Target, a LysR family transcriptional regulator substrate-binding protein from Nonomuraea (possibly a single domain of it): MRFADEFLAVVPRRHPLAGRDRAGLAELVEAGVADPGGTCGPLLAEGFEAHGVEWRPAHVVRDVATVLAMADAGITAGVVPAIAAPRPAPPGVVLLPLDPPLHRTVYIRYRSGDDRAALLAEHLAAR

Starting antibody Fv: VH: EVQLVESGGDLVKPGGSLKLSCAASGFTLEGKFMSWVRQTPDKRLEWVATIFGDAGNTYYPDTVKGRFTISRDNAKNTLYLQMSSLKSEDTAMYYCTRFSPNPNLSGNERHYWGQGTSVTVSS VL: NIMMTQSPSSLAVSAGEKVTMNCKSSQSIDPDNYFGNYLAWYQQKPGQSPKLLIYWISNRASGVPDRFTGSGSGTDFTLTISSVQTEDLAVYYCHQFSYLGLWTFGGGTKLEIK

Binder residues carry the prefix H: (heavy chain) or L: (light chain), and target residues carry none. Numbering is sequential along each chain and follows no antibody scheme. The site comprised a helical stretch bearing E27, E30 and A31, with neighboring loops at R14 to R20, R56 to H59 and around G74. In the starting design, the heavy chain covered the helix and reached P16, R20 and R56 to A58, while the light chain met R14, H15, H59 and G74. All structures and outcomes here are model predictions, untested by experiment.

H:P103F was predicted to be indistinguishable from the starting design, which served as the current lead. The proline, in CDR-H3, had only grazed A58, and the phenylalanine made no persistent target contact. H:A55 also lost its contact with R20. The larger ring apparently found no surface to bury itself against, and the swap was not kept.

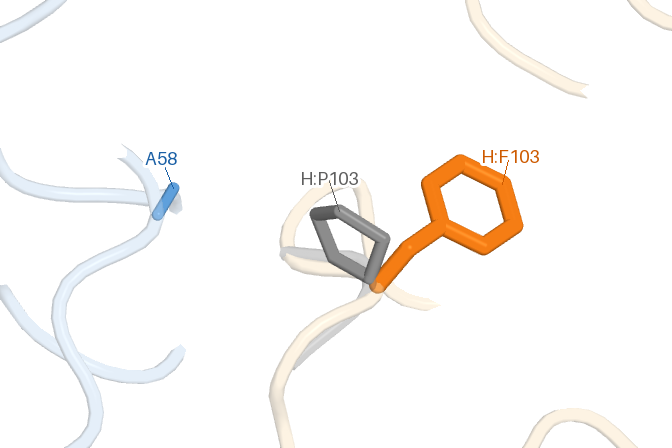
The H:P103F swap near target A58, with the old side chain in gray, the new one in orange and target residues in blue. Throughout, dashed lines are the polar contacts of just the one model drawn; the description keeps to bonds found in a majority of the models.

With L:F35T, modelled binding stayed about level with the current lead. The phenylalanine, in CDR-L1, had rested against G74, whereas the smaller, polar threonine only brushed I75. Giving up the ring at no evident cost suggested that its contact contributed little.

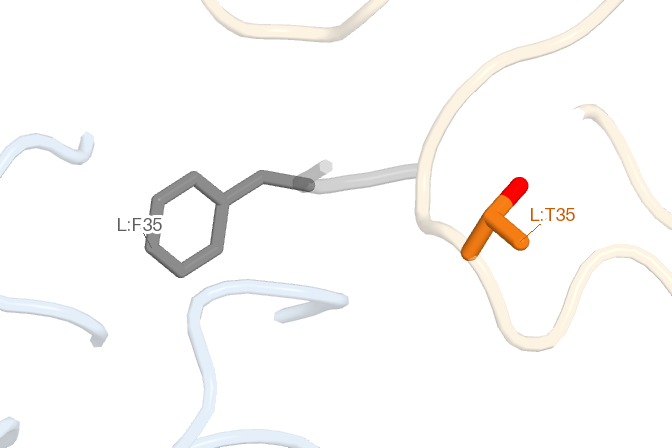
The L:F35T swap, with the old binder superimposed on the new pose and no target residue near enough to be drawn.

L:F35Q was neutral for predicted binding. Glutamine kept only a glancing contact with G74, and H:D54 no longer lay against E27. A long polar side chain thus served about as well here as an aromatic one, and the current lead stood.

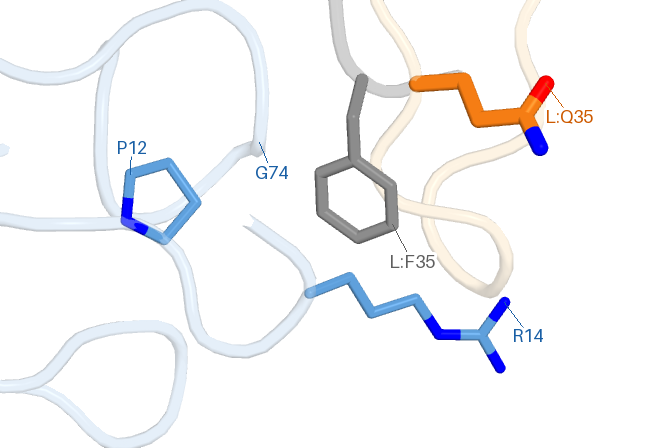
The L:F35Q swap, shown with target P12, R14 and G74.

Introducing L:P31F was expected to make little difference to binding. This CDR-L1 proline had skimmed A73 and I75, and the phenylalanine skimmed A73 alone, while the contact of H:A55 with R20 dropped out. The position seemed too peripheral for added hydrophobic bulk to matter.

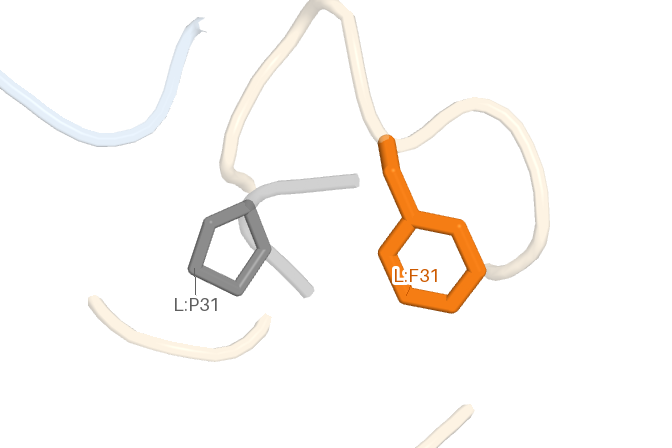
The L:P31F swap, with the old binder overlaid on the new pose and no target residue within drawing range.

Predicted affinity after H:P101Y was reduced relative to the current lead. The CDR-H3 proline had sat against A31, but tyrosine made only faint contact with E30 and A31, and the adjacent H:S100 lost its hydrogen bond to the E30 backbone. New contacts of L:F35 with H15 and L:L100 with P16 did not compensate. Proline is compact and restricts the backbone, so it may have both fitted the helix surface and held the loop in shape.

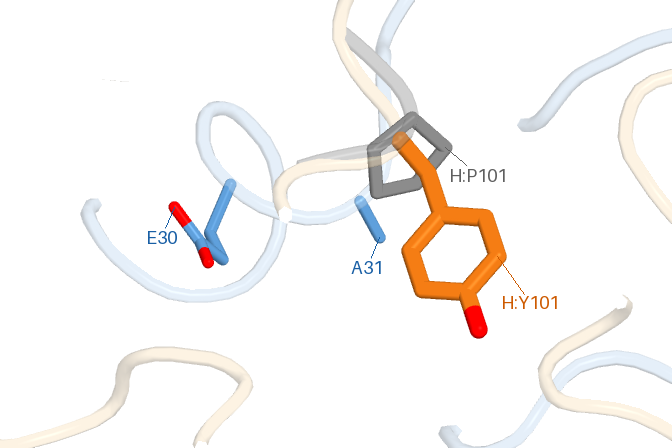
The H:P101Y swap, shown with target E30 and A31.

H:N104D was predicted to bind far more weakly than the current lead. The CDR-H3 asparagine had hydrogen-bonded to the backbone of P57. Aspartate instead formed a salt bridge and a backbone hydrogen bond with R56. Elsewhere, L:Y34 gained a hydrogen bond to the A31 backbone and a contact with G32, and L:F35 reached H15. CDR-H2, however, lost the contacts of H:F52 with A31, H:D54 with E27 and H:A55 with R20. An asparagine side chain can donate a hydrogen bond to a backbone carbonyl, which a charged aspartate cannot. Losing that bond may have shifted the interface at a cost the salt bridge could not repay.

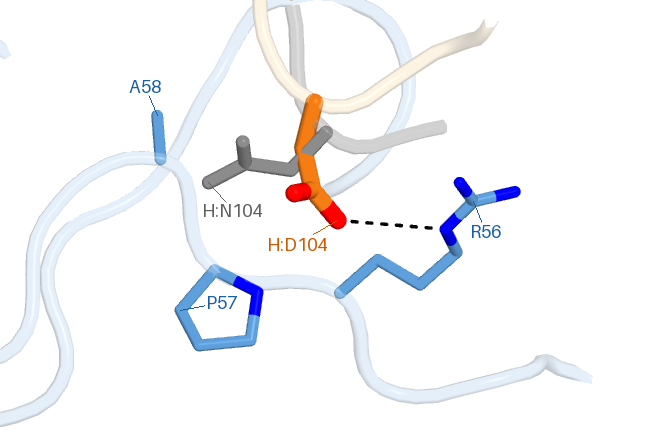
The H:N104D swap, shown with target R56, P57 and A58.

With H:A55T, modelled binding went down. The CDR-H2 alanine had lain against R20, which threonine scarcely reached. That contact had vanished in earlier designs without penalty, so its weakening did not explain the result. The branched side chain may have suited the loop less well, and alanine was retained.

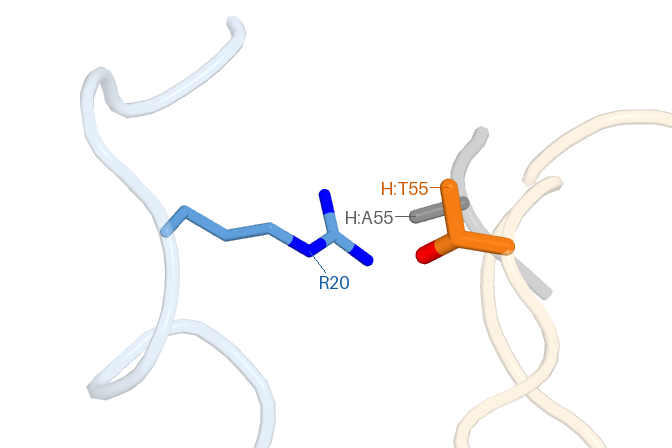
The H:A55T swap, shown with target R20.

L:F35I was neutral for computed binding. In place of the phenylalanine contact with G74, isoleucine nestled against H15, I75 and T76 and formed a backbone-to-backbone hydrogen bond with I75. Despite this richer set of contacts, it fared like threonine and glutamine, indicating a tolerant position. The current lead was unchanged.

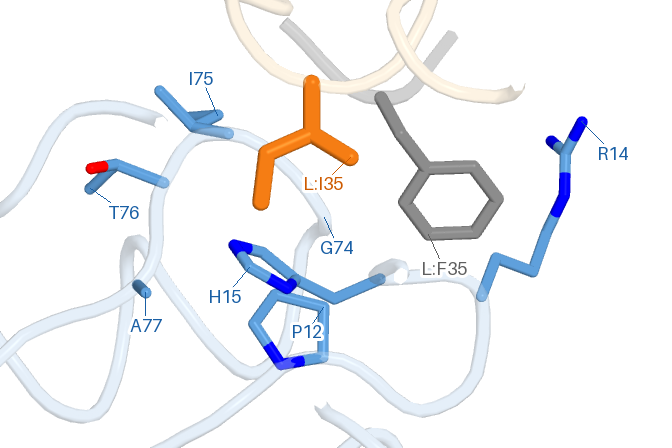
The L:F35I swap, shown with target P12, R14, H15 and G74 to A77.

Introducing H:N104Q was expected to weaken binding. Glutamine lay along P57 and A58 and made a backbone hydrogen bond with R56, but the hydrogen bond to the P57 backbone was lost. L:Y99 gained a hydrogen bond to the A31 backbone, while H:F52 lost contact with A31. Glutamine carries the same amide as asparagine on a longer arm, so the two swaps at this position suggested that both the amide and its reach mattered.

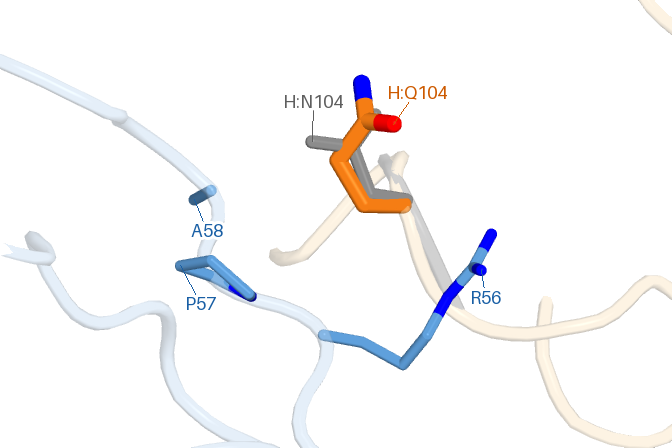
The H:N104Q swap, shown with target R56, P57 and A58.

Predicted affinity after H:P101F was lower than that of the current lead. Like tyrosine, phenylalanine traded the close fit against A31 for marginal contact with E30 and A31. L:F35 gained H15, but H:F52 lost A31, and H:D54 drew away from E27, giving up a contact along with a like-charge pairing. Since both aromatics fared worse, ring bulk or the loss of proline was a likelier cause than the tyrosine hydroxyl.

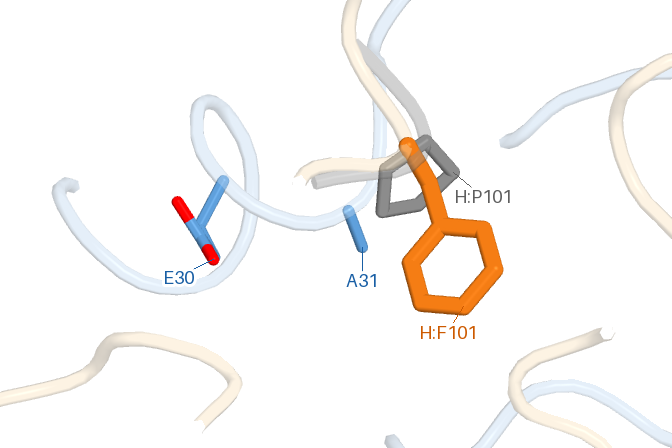
The H:P101F swap, shown with target E30 and A31.

H:F33Y was predicted to bind more tightly and became the current lead. Both residues at this CDR-H1 position made a backbone hydrogen bond to E30 and lay against E30 and A31, so the contacts did not account for the gain. The added hydroxyl may have suited a partly polar environment while leaving the fit of the ring intact.

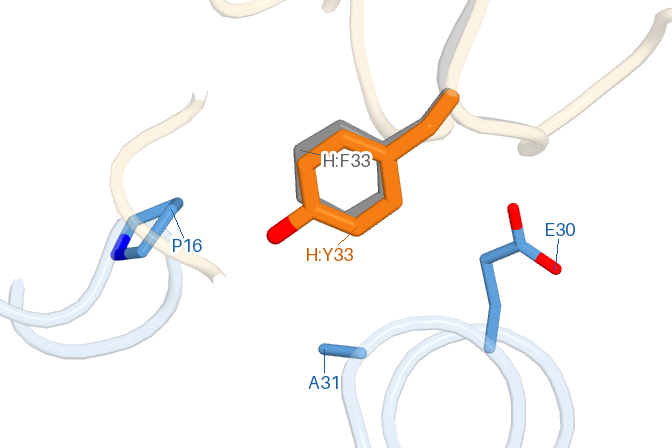
The H:F33Y swap, shown with target P16, E30 and A31.

With H:F52L, made on the lead now carrying H:Y33, modelled binding fell sharply. The CDR-H2 phenylalanine had spanned P16, L17, E27, E30 and A31, bridging a target loop and the helix. With leucine, the binder could not be placed reliably, so its contacts could not be assessed. A broad, flat ring was probably needed to cover this largely nonpolar patch, and phenylalanine was retained.

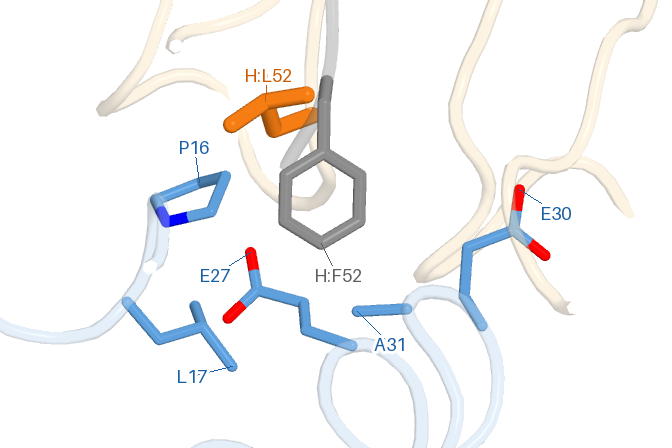
The H:F52L swap, shown with target P16, L17, E27, E30 and A31.

H:D54T was neutral for predicted binding. The CDR-H2 aspartate had lain against E27 and made a backbone hydrogen bond to it, at the price of bringing two negative charges together. Threonine kept the contact and the bond, removed the like charge and added another hydrogen bond to E27. This apparently better chemistry brought no clear gain, perhaps because solvent screened the repulsion, and the swap was not carried forward.

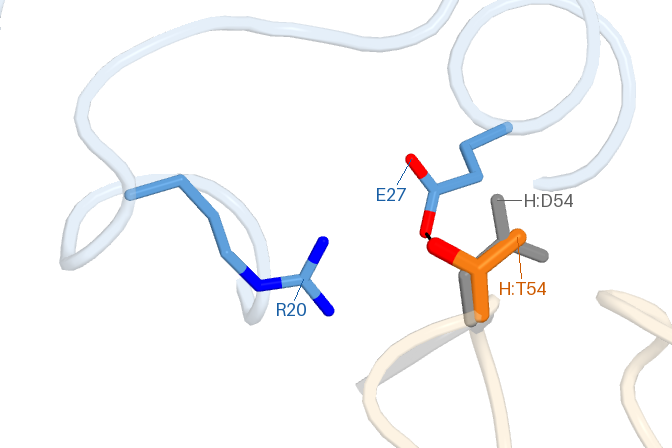
The H:D54T swap, shown with target R20 and E27.

Introducing H:Y33W was expected to make binding much weaker than in the current lead. Tryptophan preserved the backbone hydrogen bond and the contact with E30, but leaned against P16 instead of A31. The double ring was probably too large for the space beside the helix that phenylalanine and tyrosine had occupied.

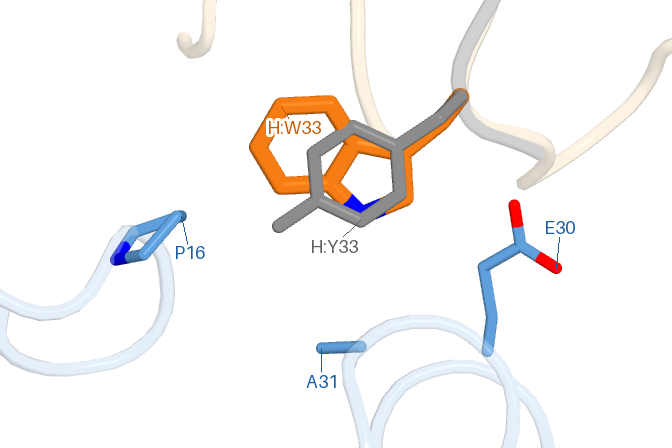
The H:Y33W swap, shown with target P16, E30 and A31.

Predicted affinity after H:G31V was improved, and this design became the current lead. The CDR-H1 glycine, which has no side chain, had made only slight contact with E30. Valine settled against A26 and E27, extending the footprint along the helix. Its small hydrophobic side chain plausibly covered the alanine methyl group and the aliphatic part of the glutamate.

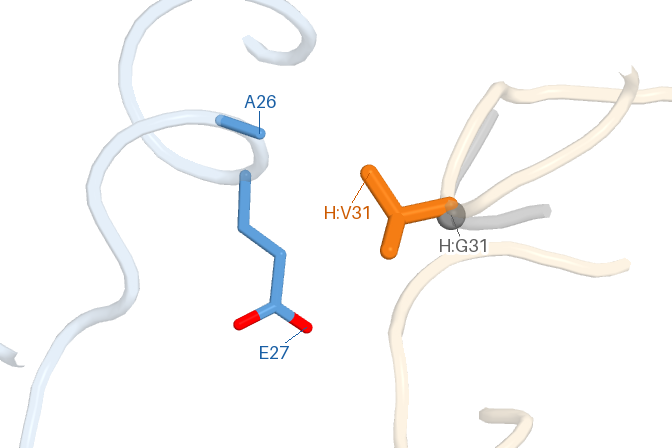
The H:G31V swap, shown with target A26 and E27.

The best design overall was H:G31V+H:F33Y, which had a confidently modelled interface and was predicted to bind more tightly than the starting design.

Final sequence: VH: EVQLVESGGDLVKPGGSLKLSCAASGFTLEVKYMSWVRQTPDKRLEWVATIFGDAGNTYYPDTVKGRFTISRDNAKNTLYLQMSSLKSEDTAMYYCTRFSPNPNLSGNERHYWGQGTSVTVSS VL: NIMMTQSPSSLAVSAGEKVTMNCKSSQSIDPDNYFGNYLAWYQQKPGQSPKLLIYWISNRASGVPDRFTGSGSGTDFTLTISSVQTEDLAVYYCHQFSYLGLWTFGGGTKLEIK

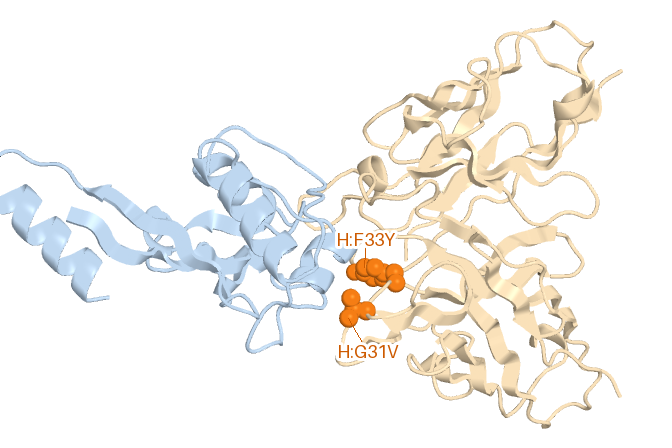
The final complex, with the target in pale blue, the binder in pale orange and the side chains that differ from the start as orange spheres.

Taken together, the predictions favored a binder fitted closely to the helix from A26 to A31. They favored a small hydrophobic residue at H:31 (valine over glycine), a single aromatic ring at H:33 (tyrosine over phenylalanine), phenylalanine at H:52 and proline at H:101. Beside the helix, they favored alanine at H:55 and asparagine at H:104, within hydrogen-bonding reach of the P57 backbone. E30 was a hub of the modelled interface, touching H:K32, forming a salt bridge with H:R98 and hydrogen-bonding with H:Y33 and H:S100. H:N102 bonded to the backbones of V29 and R56, and L:Y99 to that of G74, although these two positions, like H:32, H:98 and H:100, were not varied.

The predictions disfavored tryptophan at H:33, leucine at H:52 and aspartate at H:104 most strongly, followed by aromatics at H:101, threonine at H:55 and glutamine at H:104. The swaps tested at H:54, H:103, L:31 and L:35 made little difference. A new salt bridge or extra peripheral contacts did not in themselves improve predicted binding, and both gains came from modest additions to CDR-H1 where it faced the helix.